# Reading the interface between a minibinder and FliS

The starting design is a 77-residue minibinder whose three helices lie against a mostly helical surface of the flagellar biosynthesis protein FliS, from an unclassified Rickettsiales bacterium.

Target sequence: MNFNKAKKEYQKTEISSNATKSAMELVEIMAKELNKSMGIVVNCLRNKEISKKRSKHFSRALMIIYTLQTTLDFDKGEDLAVKLFQFYEFCRKQLIKGVTQNIPDCVSKAIDTINQVFNDEKSKDGKPQEV

Starting design: SAKEAKEVFEPLFEAMEDNPNPKIQKKLLKILLKIDAEMNKAKDIKEKKKVFFKYRDELAELAEEAEEDDDDDDDDD

A model of the two together, with the target as the first chain:
């Protein structure tokens, strides 16, 4: 009868079946965007550029880190979730210290560590690793 | 949840990308730094996650203000 409604129900079901894959893809995209924004912040700090561009990407990086921290579910008792939360805490603290104290190497260190975490996975889904 | 956090931040991401209002950007940065300060005081991870919930409404209000600021730009001329 309402075959447009049936199409929407089908698309909704397909989206639901891909929920875990979409979450992993979102985390990978956000990690790349985080490093992009922090890289811009590093360049602005090293050029001693006080600009809307620096402030924009500082805020953007913080928003990404907070989003990543909120995706973690600690009620499931995962030791890895604790370690990832602490890792994001390190990134946040280095970013804020680097910007507020004008220490671009703090931000670069966070970028390098993020690259290590996500590139060391070598896997397509970025599975958490034992530490 | 991750969906809730994304829905709060997504309008702010878009507002900052397209046409950042300096007042909105300044208010946003203030909130983000308040979250950091409170997270550093929190005892454990569970309490740190509650900090996001505490500021969720303030961020949503800012996102609504960012959508309304198109009218404020007309006021300067």
């Amino acid at each position: 009868m309402n075959f447009n409604k049936a199409k929407k129900e089908y698309q909704k079901t397909e989206i639901s079946s891909n929920a875990t894959k979409s979450a992993m893809e979102l985390v990978e995209i956000m990690a790349k965007e985080l490093n992009k924004s922090m890289g811009i912040v590093v360049n602005c700090l090293r050029n001693k550029e006080i600009s809307k561009k620096r402030s924009k990407h500082f805020s953007r990086a913080l928003m990404i880190i907070y989003t990543l921290q909120t995706t973690l579910d600690f009620d499931k008792g995962e030791d890895l979730a604790v370690k990832l939360f602490q890792f994001y805490e390190f990134c946040r603290k280095q970013l804020i210290k680097g910007v507020t104290q004008n220490i671009p190497d703090c931000v670069s260190k966070a970028i390098d560590t993020i690259n290590q975490v996500f590139n060391d996975e070598k896997s397509k889904d970025g599975k958490p690793q034992e530490v | 949840s991750a969906k809730e956090a994304k829905e709060v931040f997504e309008p702010l991401f878009e507002a900052m990308e397209d046409n950042p209002n300096p007042k909105i950007q300044k208010k946003l940065l203030k909130i983000l730094l308040k979250i950091d300060a409170e997270m550093n005081k929190a005892k454990d991870i569970k309490e740190k996650k509650k900090v996001f919930f505490k500021y969720r409404d303030e961020l949503a209000e800012l996102a609504e203000e960012a959508e309304e600021d198109d009218d404020d730009d007309d006021d300067d001329d």

On the binder's first helix, F9 and F13 rest against target M63 and its neighbors, and E17 pairs with target R60. On the second, L32, I35, D36 and M39 surround target Y66, with D36 also forming a salt bridge to target R92. The third helix brings I45, K48 and K49 to the region of target F74 and F85.

Every structure and outcome here is a computed prediction, and none comes from an assay. Each round makes substitutions in the reference, the best design so far, and is compared with it. Residues belong to the binder unless marked as the target's.

## Round 1: L32→I and K49→T

What happens with L32→I on helix 2 and K49→T on helix 3? Predicted affinity decreases sharply. I32 keeps leucine's partners, but T49 loses lysine's hydrogen bond to the backbone of target L72 and only grazes target F74 and F85. D36 also loses its backbone hydrogen bond to target Y66. Threonine's short reach or isoleucine's different branching could be responsible. The starting design remains the reference.

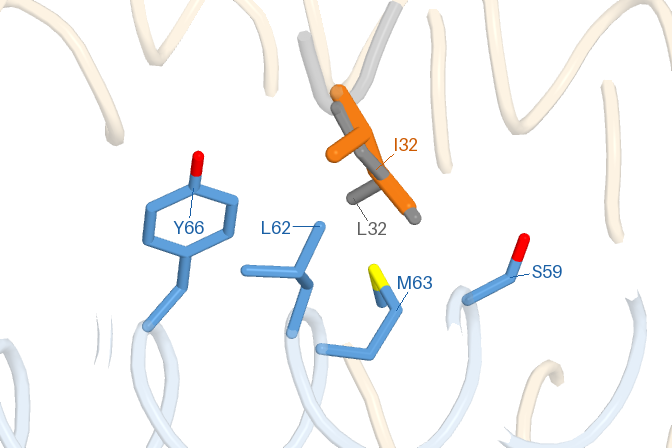
L32→I beside target S59, L62, M63 and Y66, with the old side chain gray, the new one orange and target residues blue. Here and below, any dashes link polar atoms that lie close in one sampled model; some don't hold up in repeat predictions, and the text doesn't count them.

## Round 2: E17→Q and M39→A

How does the design fare with E17→Q on helix 1 and M39→A on helix 2? It is less likely to bind, by the model, and the pair is dropped. Neutral Q17 cannot keep the salt bridge to target R60. Methionine lies against target Y66, F85 and R92, whereas alanine scarcely reaches even the arginine. Either loss could contribute.

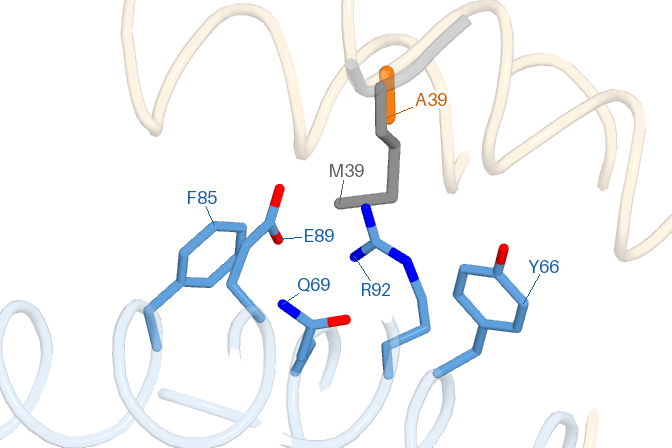
M39→A with target Y66, Q69, F85, E89 and R92.

## Round 3: L32→V and D36→E

What follows from shortening one side chain with L32→V and lengthening another with D36→E? Predicted affinity falls steeply, and neither is kept. The model cannot place this binder with confidence, so there are no new contacts to read. Both original residues hydrogen-bond to target Y66 through their backbones, and their size may matter even when the chemistry is preserved.

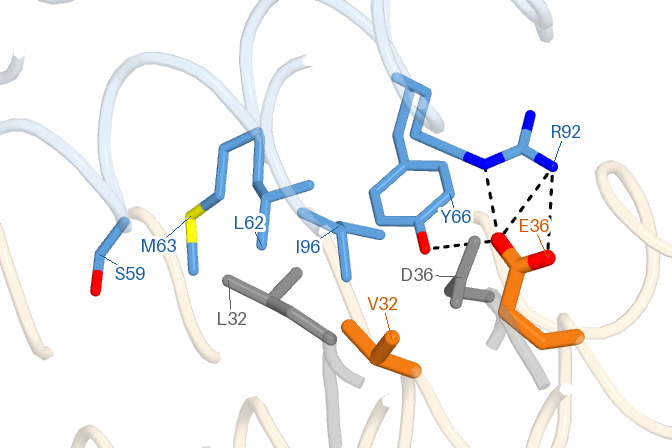
L32→V and D36→E with target S59, L62, M63, Y66, R92 and I96.

## Round 4: L33→W

What does a large aromatic ring, L33→W, do on helix 2? Predicted affinity decreases, so leucine stays. Tryptophan adds target F58 and T100 to leucine's contact with target I96. However, L32 loses its backbone hydrogen bond to target Y66, and K48 comes close to the like charge of target R92. The extra bulk may disturb the neighboring fit.

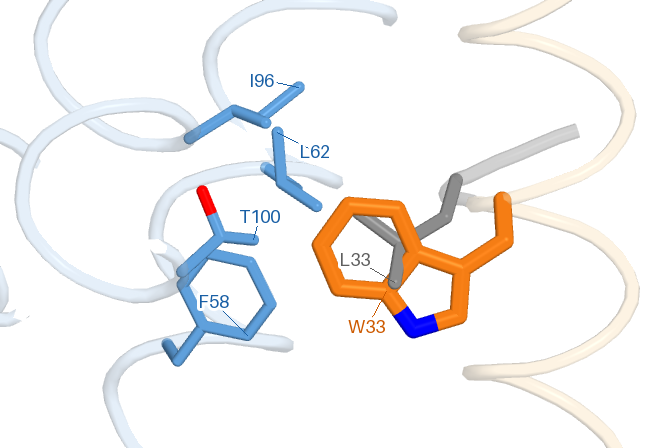
L33→W with target F58, L62, I96 and T100.

## Round 5: F9→R and D36→V

Suppose helix 1 gains a charge through F9→R while helix 2 loses one through D36→V: what then? The variant is far less likely to bind, by the model, and is discarded. No reliable pose emerges. Arginine replaces a ring that sits against target M63, Y66 and T67, and valine cannot pair with target R92. Their effects cannot be separated here.

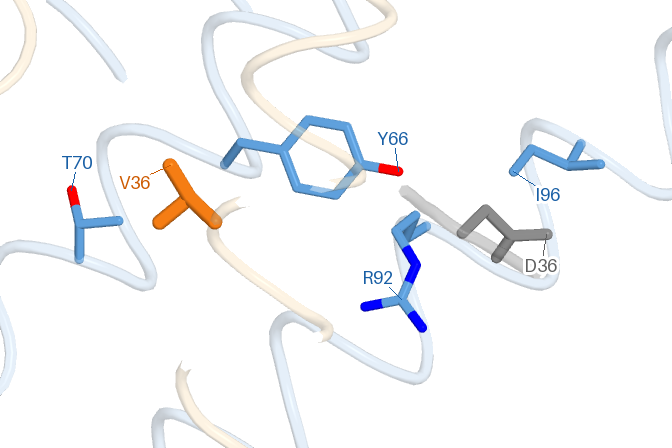
D36→V, laid onto the earlier design's pose, with target Y66, T70, R92 and I96.

## Round 6: F13→W and K49→Y

How do two aromatic substitutions, F13→W and K49→Y, compare with the reference? Predicted affinity is about the same, and the reference stands. W13 keeps target M63 but gives up target R60 and I64. Y49 retains the contact with target F74 and extends lysine's hydrogen bonding to the backbone of target Q69 and T70. Gains and losses may cancel, or both may be small.

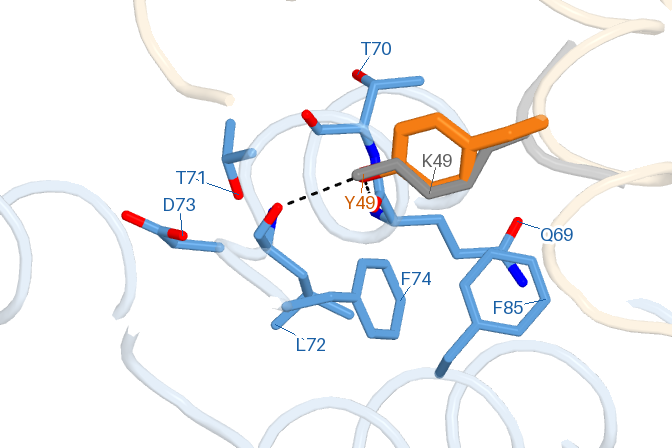
K49→Y with target Q69, T70, T71, L72, D73, F74 and F85.

## Round 7: D36→Y

What about D36→Y, alone in the middle of helix 2? A large decrease in predicted affinity rules it out. Tyrosine lies against target L62, Y66 and R92 and hydrogen-bonds to target Q69 and the backbone of target Y66. The salt bridge to target R92 is gone, though, and L32 and M39 both lose interactions with target Y66. New contacts apparently cannot replace the small acid's fit.

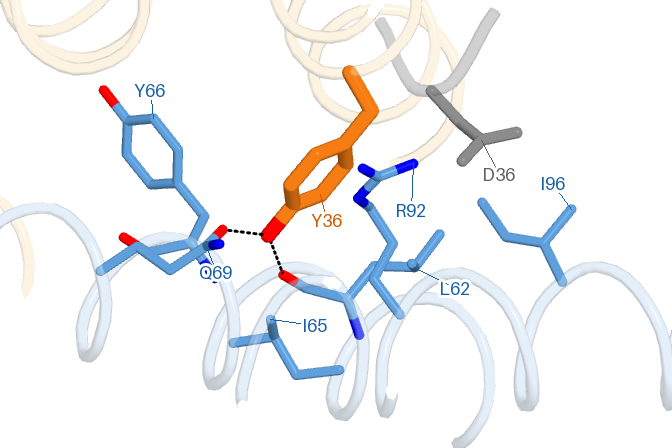
D36→Y with target L62, I65, Y66, Q69, R92 and I96.

## Round 8: D36→F

Does the ring behave differently without its hydroxyl, as D36→F? This variant is also much less likely to bind, by the model, and aspartate stays. Its placement is too uncertain to interpret. Phenylalanine offers no charge to target R92 and needs more room than aspartate, both plausible reasons.

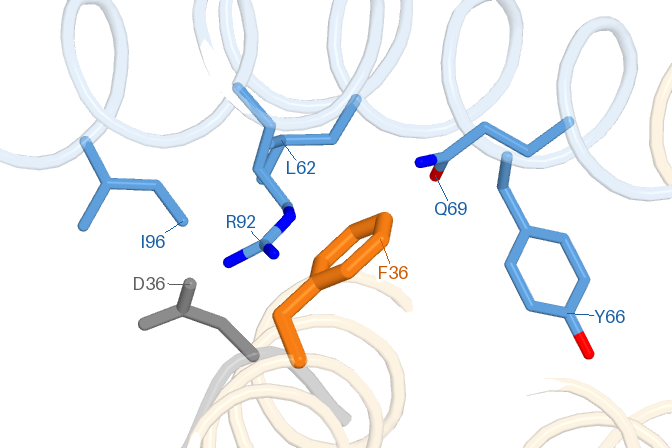
D36→F with target L62, Y66, Q69, R92 and I96.

## Round 9: F13→M

How does helix 1 respond to the flexible side chain of F13→M? Predicted affinity hardly moves, and the substitution is not adopted. Methionine still touches target R60 but lets go of target M63 and I64. Together with round 6, this suggests that phenylalanine's exact packing is dispensable here.

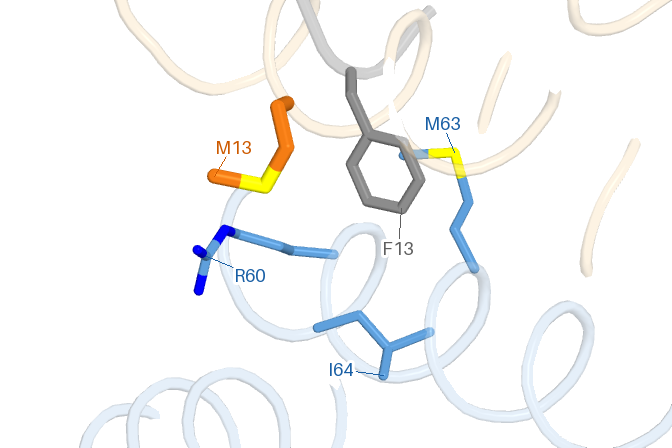
F13→M with target R60, M63 and I64.

## Round 10: L28→M and D36→V

What comes of combining L28→M with D36→V on helix 2? Predicted affinity decreases greatly, leaving the reference unchanged. The model finds no dependable arrangement, so whether methionine preserves leucine's contact with target M63 is unknown. V36 is shared with round 5, which casts suspicion on it without isolating it.

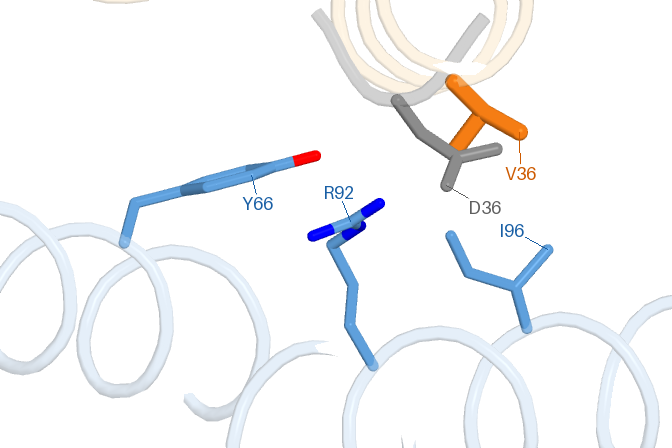
D36→V, laid onto the earlier design's pose, with target Y66, R92 and I96.

## Round 11: A5→T and P20→D

What is the effect of A5→T on helix 1 with P20→D in the following loop? Predicted affinity increases, and this design becomes the reference. Alanine simply rests on target T70, while threonine hydrogen-bonds to it and also reaches target T67 and T71. Proline has no lasting target contact, while D20 forms a salt bridge with target K56. Both add complementary polar chemistry, and either or both may account for the gain.

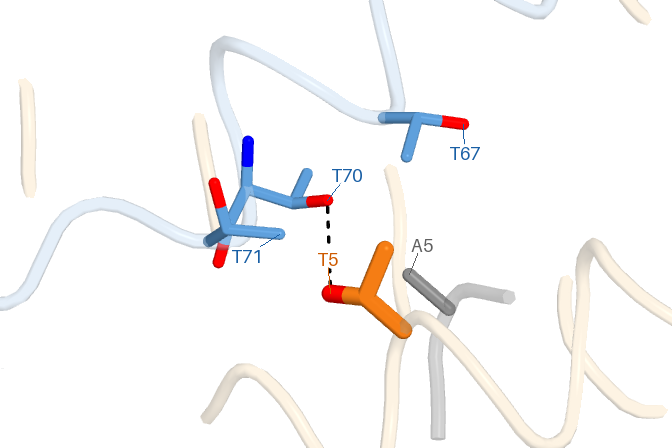
A5→T with target T67, T70 and T71.

## Round 12: M39→L

With T5 and D20 in place, what does M39→L do? The design is more likely to bind, by the model, and L39 joins the reference. In the round 11 design, methionine touches only target Y66, whereas leucine also lies against target R92. On helix 1, K6, F13 and M16 gain contacts, although T5 loses a hydrogen bond to target T70. Leucine may fill this space better, with fewer conformations than methionine and more reach than alanine.

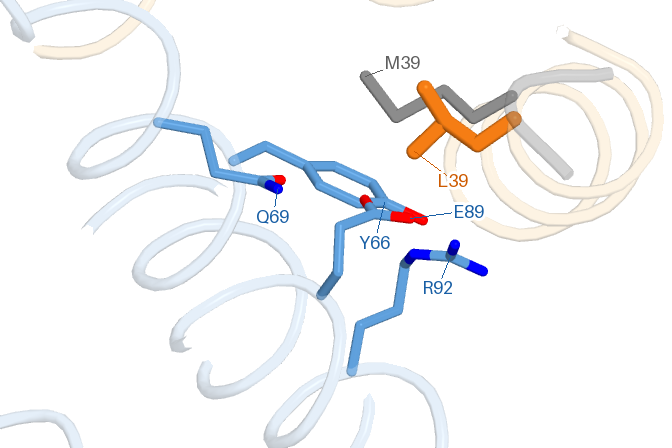
M39→L with target Y66, Q69, E89 and R92.

## Round 13: D36→F

How does D36→F fare in this new setting? Predicted affinity again drops sharply, and D36 is retained. This time the ring can be placed, against target L62, Y66 and R92. It gives up the salt bridge, and the backbone hydrogen bonds from positions 32 and 36 to target Y66 disappear. As with tyrosine, packing seems a poor exchange for these polar interactions.

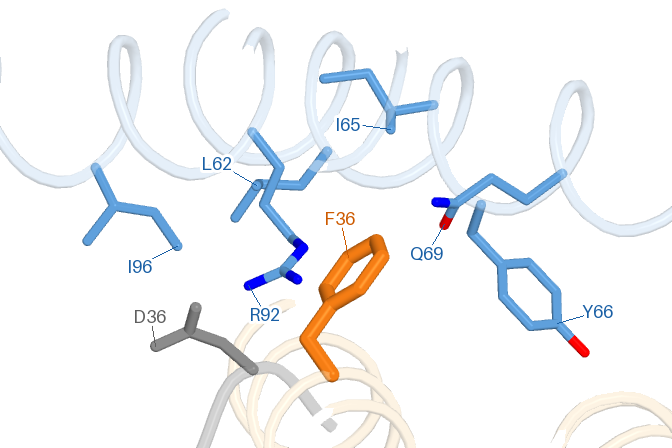
D36→F with target L62, I65, Y66, Q69, R92 and I96.

## Round 14: E10→I and E17→I

What if two glutamates on helix 1 turn hydrophobic, through E10→I and E17→I? The design is about as likely to bind as the reference, by the model, and is not carried forward. I10 reaches target L26 and T71, where glutamate has no stable partner. I17 trades its salt bridge with target R60 for packing on target E33 and R60 and a backbone hydrogen bond to the latter. The salt bridge thus seems replaceable, at least in this combination.

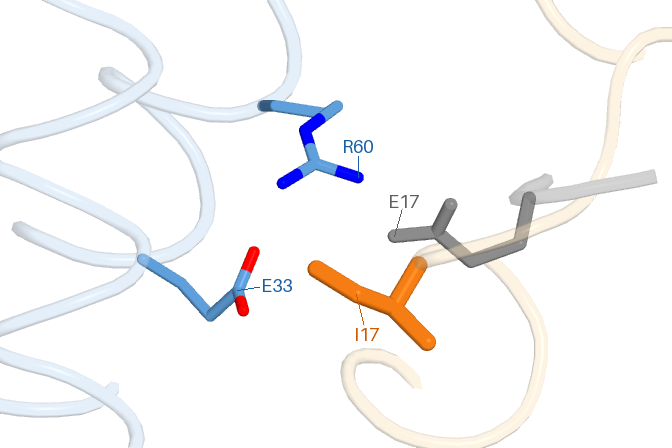
E17→I with target E33 and R60.

## Round 15: K6→A and E10→I

And if E10→I is paired with K6→A? Predicted affinity is essentially unchanged, as is the reference. A6 touches target T71 just as lysine does, and I10 now settles against target T67. Neither lysine's length nor the added hydrophobic contact appears to matter much.

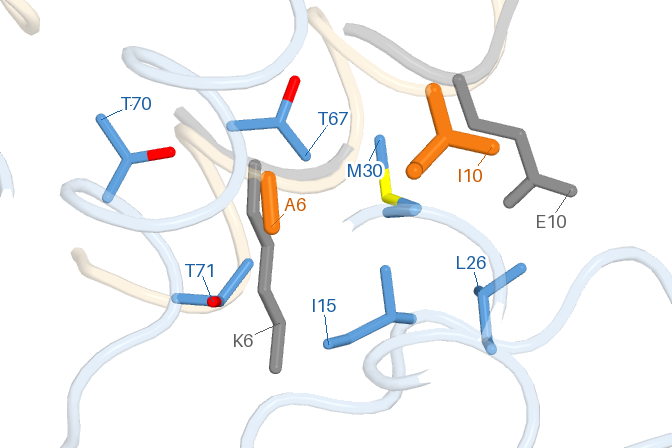
K6→A and E10→I with target I15, L26, M30, T67, T70 and T71.

## Round 16: N40→W

What does N40→W do late in helix 2? It makes the design less likely to bind, by the model, so asparagine stays. The amide's hydrogen bond to target R92 gives way to a ring resting on target K93, and contacts along helix 1 rearrange. Losing a polar partner for the arginine is a plausible cause.

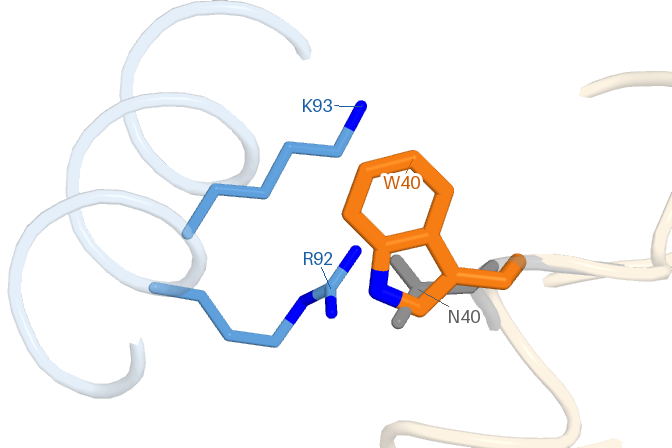
N40→W with target R92 and K93.

## Round 17: L33→T

Back at position 33, what happens with the smaller, polar L33→T? Predicted affinity holds roughly level, and the reference keeps leucine. That leucine now touches target F58, while threonine has no persistent target contact. Set beside round 4, this suggests that the position contributes little but can be overfilled.

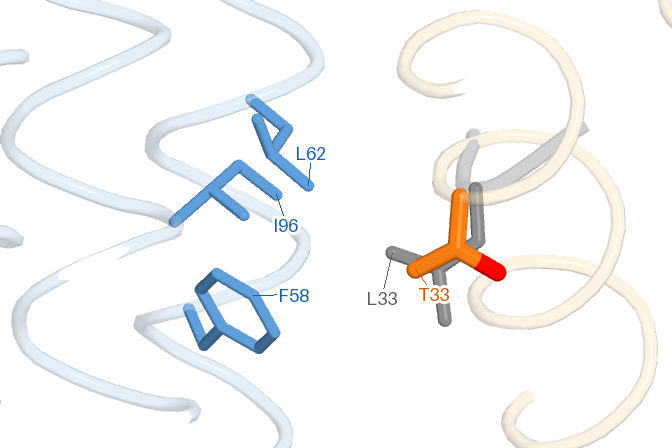
L33→T with target F58, L62 and I96.

## Round 18: I35→A and K48→W

How does shrinking one residue with I35→A combine with enlarging another through K48→W? The result is a large decrease in predicted affinity, and both are rejected. A35 nearly loses isoleucine's contact with target Y66. W48 spreads over target Y66, Q69, T70 and F85 and replaces lysine's salt bridge to target E89 with a hydrogen bond. The binder shifts, and F9 leaves target Y66. Weaker packing at 35, intruding bulk at 48 or the lost charge pair could each contribute.

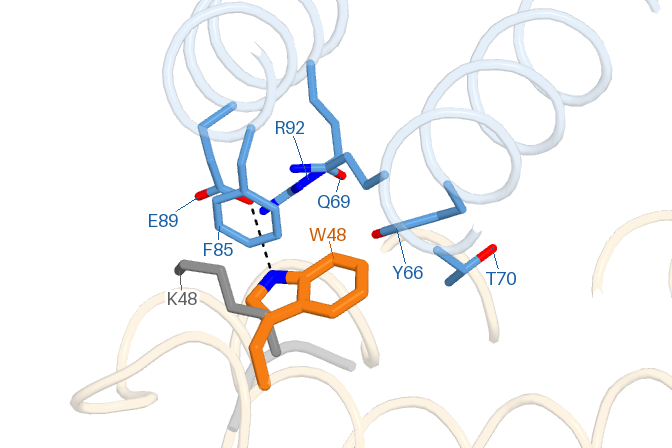
K48→W with target Y66, Q69, T70, F85, E89 and R92.

## Round 19: L28→W

What is the effect of L28→W early in helix 2? By the model, the design becomes far less likely to bind, and leucine stays. L28 sits against target S59 and M63, but tryptophan keeps no regular target contact. F9 also loses target Y66, and F13 loses target R60. The ring probably does not fit leucine's space and unsettles the neighboring helix.

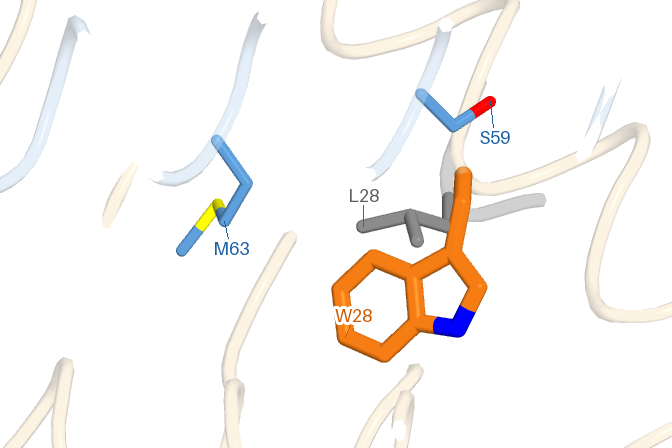
L28→W with target S59 and M63.

## The final design

The best design overall comes from round 12 and carries A5→T, P20→D and M39→L. Its predicted affinity is far higher than the starting design's, and its interface is modelled with confidence.

Final sequence: SAKETKEVFEPLFEAMEDNDNPKIQKKLLKILLKIDAELNKAKDIKEKKKVFFKYRDELAELAEEAEEDDDDDDDDD

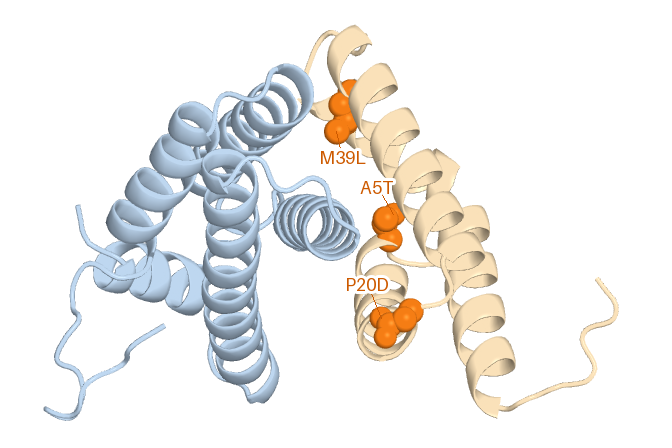
The whole final complex, with the target pale blue, the binder pale orange and the side chains that differ from the start as orange spheres.

## What FliS wants from a binder

The predictions favor a close fit around target Y66 and R92, carried mainly by helix 2. Aspartate is preferred at 36, where every variant with a replacement has much lower predicted affinity, though only the aromatics are tested alone. Leucine at 39 and a small hydrogen-bonding side chain such as asparagine at 40 complete the surroundings of target R92. Leucine at 28 suits the surface at target S59 and M63.

The predictions also support keeping F9, L32 and I35 against target Y66, K48 opposite target E89, and a long side chain at 49 near target F74, although this evidence comes from paired substitutions. T5 beside target T70 and D20 beside target K56 are likewise favored as a pair. Positions 6, 10, 13 and 17 appear more forgiving, and 33 accepts a smaller residue.

The main thing to avoid is aromatic bulk at 28, 33, 36 and 40. Even where such rings find new target contacts, they disturb existing interactions, and predicted affinity decreases.